Review of a nanobody design against PurS

An arginine on a strand of the target is the landmark of this site, with a loop on one side and a helix on the other. The target is PurS, a subunit of phosphoribosylformylglycinamidine synthase from Bacteria candidate phyla, and the binder is a 126-residue nanobody. Nothing here is measured in a lab: every structure is a prediction, and every effect is judged from the computed interface.

Target sequence: MSGYLVKVLVEPRPGLLDPEGQAIERAIQELGLPEAHETSVGKLISFKLPGGSLEEVRERANWIGQKLLANPVIERFSLEVEAL

Starting design: QVQLVESGGGSVQAGGSLRLSCAASGNILNILTMGWFRQAPGKEREGVAALLVYDRPTYYADSVKGRFTVSLDNAKNTVYLQMNSLKPEDTALYYCAATDLNYGDAGLTEEDYDYWGQGTQVTVSA

Structure prediction before any mutation:
């Protein structure tokens, strides 16, 4: 079945505490990259949708991101959509 | 690489109207939020109006609510700012801005935007 691969990247809004990111940043620095900074950890949620056009699928993916996948108080997201 | 080009600025008497346009080109398929900002002489740049590309919600600074309307023409990849009942304090350089992020609102915070136009001047005389 033809369709599209959707990837929704959900990240914390800038300026919010991110304990996992802080822990990873310290580990990166200890591995020998002391200049690493502004480390952030997010979710990549991927799924497939049927559809007639890239724009139609992007619009539906945006709705899913806003309705379900990201908490707008603390998170932001971006989309990638590729034809299969 | 997104390019934003504003147009439609000019001079108008108080009470008048202007419509600004922002044509977007380049890799625009990923853009999720667009907005308008302005900077008056000697002041910080401030958010004026914004919209989410795929949503109906629009957002306005309190100083322009009821007078300004932001809209999008997807077929032309153009965002508009209709400015009615203009006042001398609306005099500023107006910028179009865009980002590929959806913050759940079309924020009026300039740090949330990645791409910027060169600006178009609006002058409102008393």
């Amino acid at each position: 079945m033809s369709g599209y691969l959707v990837k929704v990247l959900v990240e914390p809004r800038p300026g919010l505490l991110d304990p996992e990111g802080q822990a990873i940043e310290r580990a990166i620095q200890e591995l020998g990259l002391p200049e690493a900074h502004e480390t952030s950890v997010g979710k990549l949620i991927s799924f497939k949708l049927p559809g007639g056009s890239l724009e139609e699928v992007r619009e539906r993916a945006n709705w899913i991101g806003q309705k379900l996948l990201a908490n707008p108080v603390i998170e932001r997201f971006s989309l990638e959509v590729e034809a299969l | 690489q997104v390019q934003l080009v504003e147009s439609g600025g000019g001079s108008v008497q108080a009470g008048g109207s202007l419509r600004l346009s922002c044509a977007a080109s380049g890799n625009i398929l990923n853009i999720l939020t667009m907005g308008w900002f302005r900077q008056a002489p000697g002041k910080e740049r401030e958010g004026v109006a914004a919209l989410l590309v795929y949503d109906r919600p629009t957002y306005y600074a309190d100083s322009v609510k009821g007078r300004f309307t932001v809209s999008l023409d997807n077929a032309k990849n153009t965002v508009y700012l209709q400015m009615n009942s203009l006042k001398p304090e609306d005099t500023a350089l107006y910028y179009c801005a865009a980002t590929d992020l959806n913050y759940g609102d079309a924020g009026l915070t300039e740090e949330d935007y990645d791409y910027w136009g060169q600006g178009t001047q609006v002058t409102v005389s008393a």

Residues are numbered sequentially along each chain, not by an antibody scheme. The landmark is target R76, and in the starting design the binder's CDR3 lies against it, also reaching target F77, R13 in the loop, and N62 and Q66 on the helix. CDR2 runs along that helix, while CDR1 meets target R58 and L79. Each mutant is built on the working design, meaning the best one so far, and compared with it.

1. In this binder, Y103->G is predicted to reduce binding sharply. The CDR3 tyrosine lies against target R13 and R76, hydrogen-bonds to R76, and bonds to R13 through its backbone. With glycine there, the model cannot place the binder with confidence. An aromatic ring offers a broad surface for arginine side chains to rest on, and removing it while also loosening the backbone probably costs the loop an anchor. The tyrosine stays.

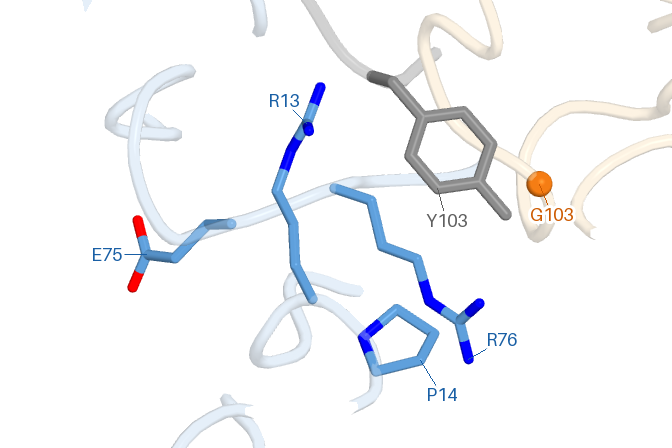
Y103->G laid onto the earlier design's pose near target R13, P14, E75 and R76, with the old side chain in gray, the new one in orange and target residues in blue. Each close-up shows one of several predicted models, with close polar atoms joined by dashes; only those that persist from model to model count as bonds in the text.

2. Against the target, the mutant combining L29->V and L101->P performs far worse than the working design in the prediction. L29 in CDR1 makes a backbone hydrogen bond to target R58, and L101 in CDR3 rests on target R76. The mutant has no reliable docked position, so its contacts cannot be read. Proline could distort the backbone just ahead of binder N102, which pairs with the target strand, but the valine may also contribute. Neither change is kept.

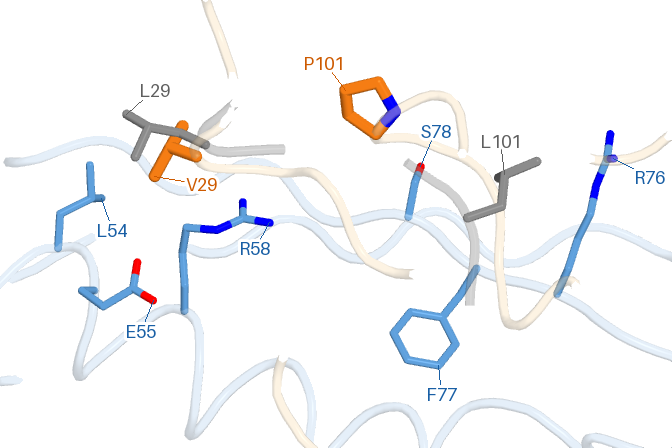
L29->V and L101->P laid onto the earlier design's pose, with target L54, E55, R58, R76, F77 and S78.

3. As a result of D55->R, predicted affinity toward the target is lost. The CDR2 aspartate hydrogen-bonds to Q66 on the target helix, and with arginine the model no longer settles on a convincing complex. A short hydrogen-bond acceptor becomes a long, positively charged donor, which plausibly suits this spot less well even with the acidic target E59 nearby. D55 remains.

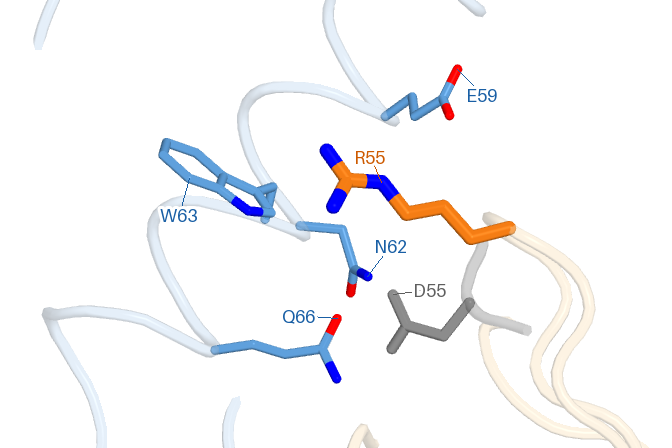
D55->R beside target E59, N62, W63 and Q66.

4. In this binder, L101->Y gives a large boost to predicted binding. Leucine touches only target R76, whereas tyrosine spreads across E11, R76, F77 and S78 and hydrogen-bonds to E11. The likely advantage is that a flat ring covers the strand surface while its hydroxyl reaches a carboxylate that leucine cannot use. The salt bridge between binder D105 and target R13 disappears, yet the mutant comes out well ahead and becomes the working design.

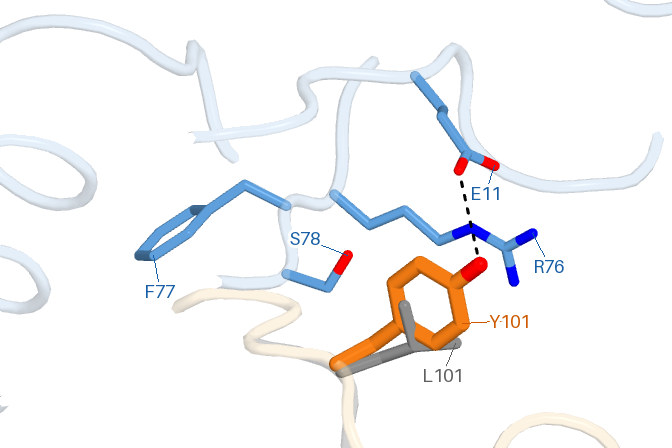
L101->Y beside target E11, R76, F77 and S78.

5. Against the target, the mutant with Y54->F and A106->H is predicted to perform worse than the working design. In CDR2, phenylalanine still lies along target R58, E59 and N62, but gives up both the hydrogen bond and the packing that tyrosine has with E55. In CDR3, histidine replaces an alanine with no lasting contact, leans on target R13 and bonds to the backbone of target P72. The missing hydroxyl is a reasonable suspect, although the added bulk at 106 could also be responsible. Both changes are dropped.

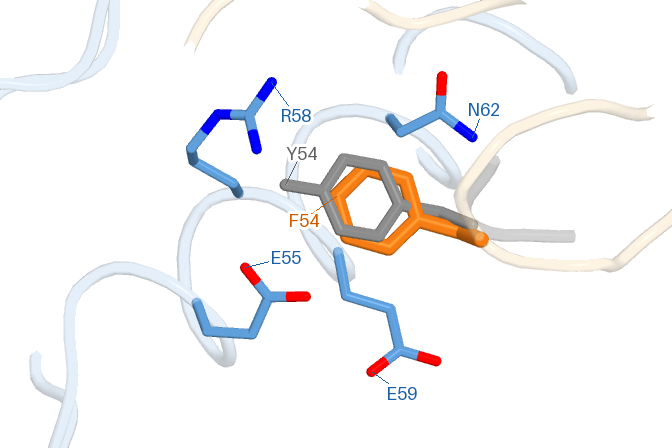
Y54->F beside target E55, R58, E59 and N62.

6. As a result of Y103->Q, the binder loses predicted affinity. Glutamine keeps some packing on target R76 but loses the hydrogen bond to it, along with all contact with target R13. A new backbone hydrogen bond from binder N30 to target R58 does not make up the difference. A flexible polar side chain apparently cannot span the two arginines as tyrosine does, and Y103 is retained.

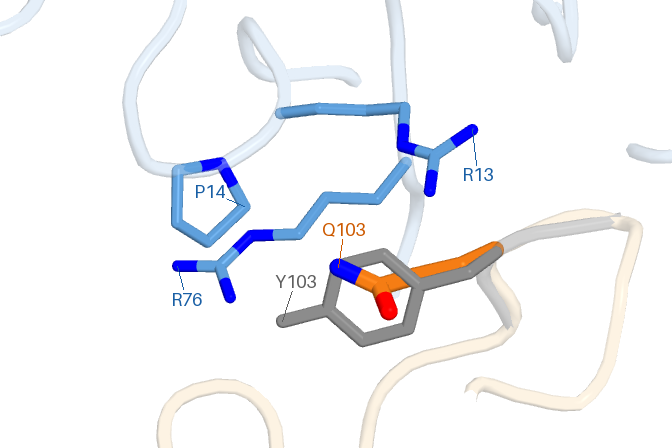
Y103->Q beside target R13, P14 and R76.

7. In this binder, A106->G together with D112->E boosts predicted binding. Neither original CDR3 residue holds a steady contact. Now the G106 backbone hydrogen-bonds to target R13, while E112 forms a salt bridge with R13 and rests on target P14. Binder Y103 loses its own backbone bond to R13 but gains packing on P14, and binder L29 and D105 settle against target R58 and P72, respectively. Glutamate's extra reach and glycine's backbone freedom may each help the loop gather around R13, though their shares cannot be separated. Both enter the working design.

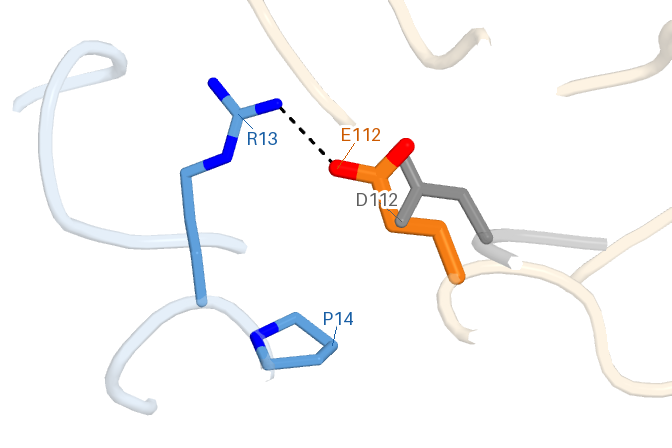
D112->E beside target R13 and P14.

8. Against the target, the N30->S mutant performs on par with the working design in the model. The CDR1 asparagine hydrogen-bonds to target R58, which the shorter serine only grazes. That bond seems to add little, perhaps because an exposed polar group is about as well served by water, and because binder L29 and Y54 also engage R58. With nothing gained, N30 stays.

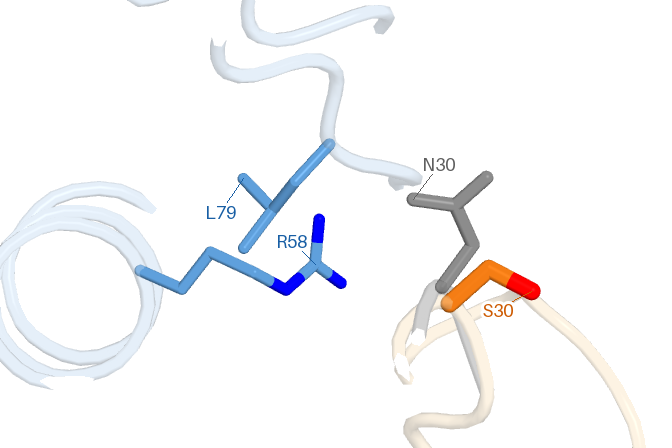
N30->S beside target R58 and L79.

9. As a result of G104->I, a great deal of predicted affinity is lost. The CDR3 glycine just brushes target P72, while isoleucine presses against target Q66, P72 and F77. These additions come with losses elsewhere: binder Y103 no longer packs on target R13, D105 leaves P72, and L29 stops packing on R58. The branched side chain probably wedges the loop out of position or disfavors a turn that glycine allows. Filling a space can cost more than it adds, and G104 is kept.

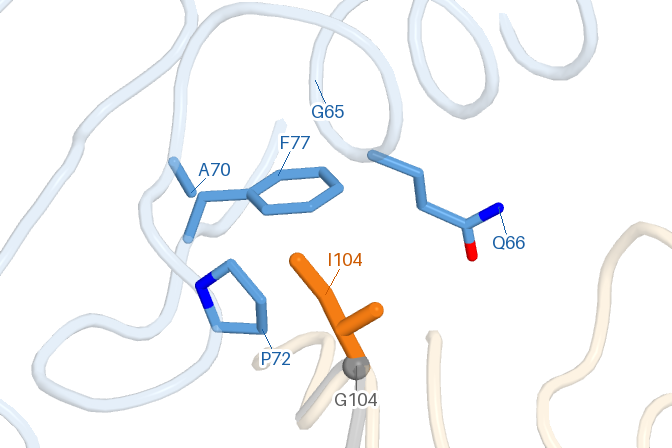
G104->I beside target G65, Q66, A70, P72 and F77.

10. In this binder, E111->Q does not appreciably alter predicted binding. The glutamate sits at the edge of the CDR3 interface, skimming target P14 and G15, and glutamine skims only P14. Unlike its neighbor E112, it has no salt bridge to lose, which may be why its charge is dispensable. The working design is unchanged.

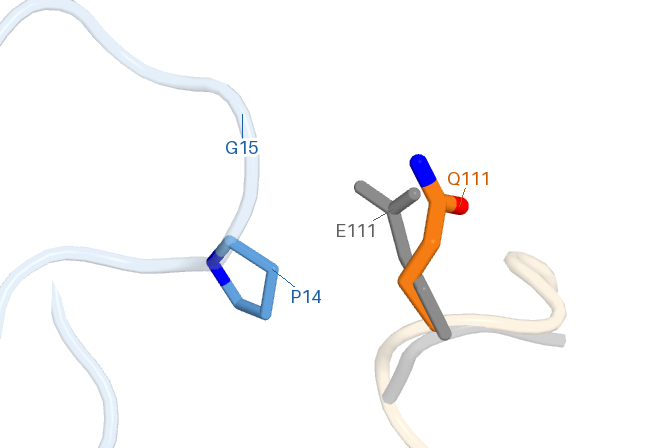
E111->Q beside target P14 and G15.

11. Against the target, the Y101->G mutant is computed to perform worse than the working design. The hydrogen bond to target E11 and the broad cover of the strand are gone, leaving only faint contact with target R76 and F77. Binder D100 picks up a salt bridge with R76, but G106 loses its bond to target R13. Like the comparison with leucine, this suggests that the position benefits from a large side chain with a polar tip. Y101 stays.

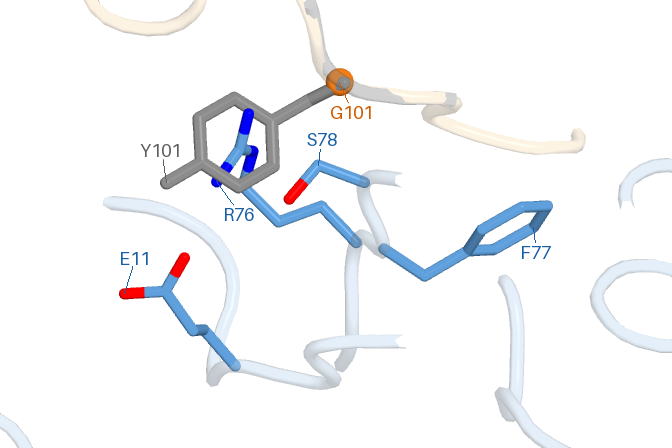
Y101->G beside target E11, R76, F77 and S78.

12. As a result of N102->Y, modelled affinity falls. The CDR3 asparagine hydrogen-bonds to target N62 and Q66 while its backbone pairs with that of target F77, linking helix and strand. Tyrosine keeps the pairing and the Q66 bond and packs on all these residues, but loses the bond to N62. Elsewhere, binder L32 gains contact with target F77 and D105 swaps packing on target P72 for a salt bridge with R13, while the L29 packing on R58 and the G106 bond to R13 disappear. The ring appears to shift its surroundings where the compact amide fits, so N102 remains.

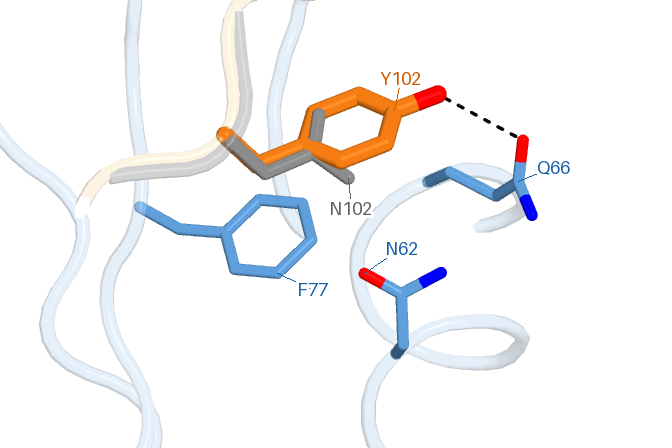
N102->Y beside target N62, Q66 and F77.

13. In this binder, P57->T is predicted to boost binding. Neither proline nor threonine holds a steady contact with the target from this CDR2 position, so the contacts do not explain the gain. Releasing proline's backbone constraint might help the loop present binder Y54 and D55, but that is conjecture. T57 joins the working design.

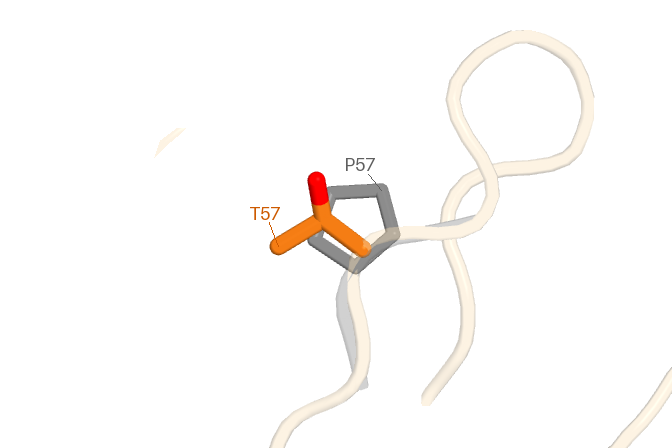
P57->T, with no target residue close enough to be drawn.

14. Against the target, the Y103->F mutant performs far worse than the working design in the prediction. Phenylalanine still packs on target R13, P14 and R76, but without the hydroxyl it has no hydrogen bond to R76. Binder G106 also loses its bond to R13, and D105 moves from target P72 to a salt bridge with R13. A new backbone bond from binder N30 to target R58 does not rescue the mutant. Because only the hydroxyl is removed, this is the clearest sign that it matters, possibly by fixing the ring and the surrounding loop in place. Y103 stays.

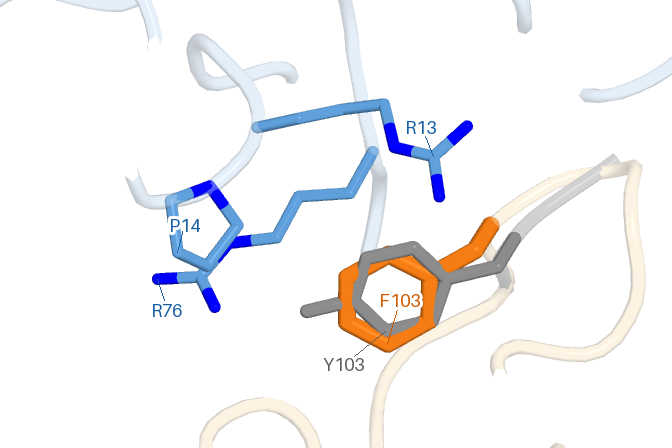
Y103->F beside target R13, P14 and R76.

15. As a result of D105->G, the binder gives up predicted affinity. The aspartate rests on target P72, whereas glycine makes only a glancing contact with target R13. Binder Y103 regains its backbone bond to R13, but G106 loses its own and E112 stops packing on target P14. The change creates a run of glycines from 104 to 106, which may leave CDR3 too loose to hold its shape. D105 is retained, and its value here seems to lie more in fit than in charge.

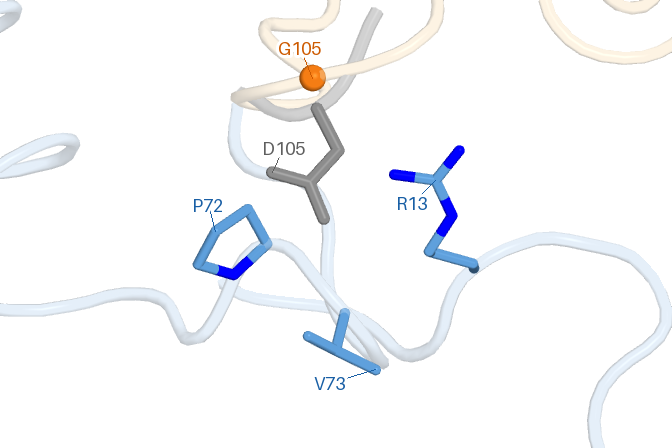
D105->G beside target R13, P72 and V73.

16. In this binder, Y103->H strongly reduces predicted binding. Histidine packs on target P14 and R76, but loses the packing on R13 and the hydrogen bond to R76, and binder G106 again lets go of R13. Its ring is both aromatic and polar, yet probably too short to put a bonding atom where the tyrosine hydroxyl sits. The change is not kept.

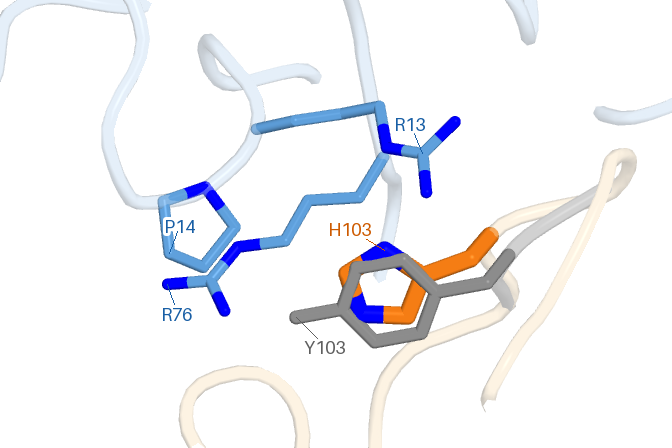
Y103->H beside target R13, P14 and R76.

The best design overall is the mutant from paragraph 13, carrying P57->T, L101->Y, A106->G and D112->E. It is predicted to bind far better than the starting design, and its interface is modelled with confidence.

Final design: QVQLVESGGGSVQAGGSLRLSCAASGNILNILTMGWFRQAPGKEREGVAALLVYDRTTYYADSVKGRFTVSLDNAKNTVYLQMNSLKPEDTALYYCAATDYNYGDGGLTEEEYDYWGQGTQVTVSA

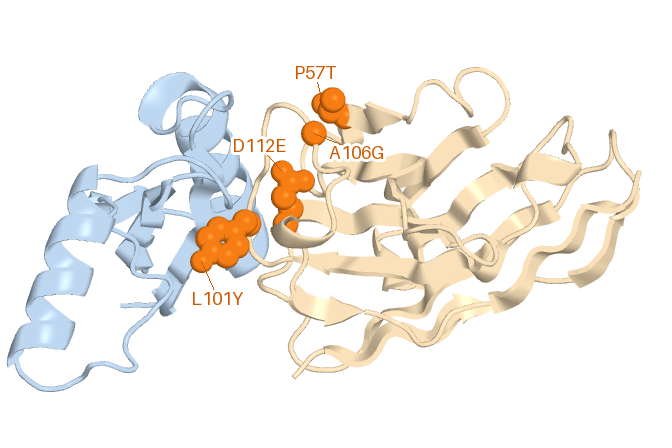
The whole final complex, with the target in pale blue, the binder in pale orange and the side chains that differ from the start as orange spheres.

The predictions favor a binder whose CDR3 carries the interface through positions 101 to 103. Tyrosine at 101 covers the target strands and bonds to E11, and a compact amide at 102 joins target N62 and Q66 while pairing with the F77 backbone. Position 103 needs tyrosine's ring and hydroxyl together against target R13, P14 and R76, since every replacement tried fares worse. Beyond these, the models prefer glycine at 104, aspartate at 105, and the pairing of G106 with E112 around target R13.

Along the target helix, they favor keeping binder D55 for Q66 and, less certainly, Y54 for E55 and R58, with threonine preferred to proline at 57. Binder positions 30 and 111 tolerate the mild changes tried. The predictions argue against bulk at 102 or 104, arginine at 55, and glycine at 101, 103 or 105. They also warn against valuing a new contact on its own, because added packing or a fresh salt bridge repeatedly accompanies a poorer result when the existing CDR3 contacts are disturbed.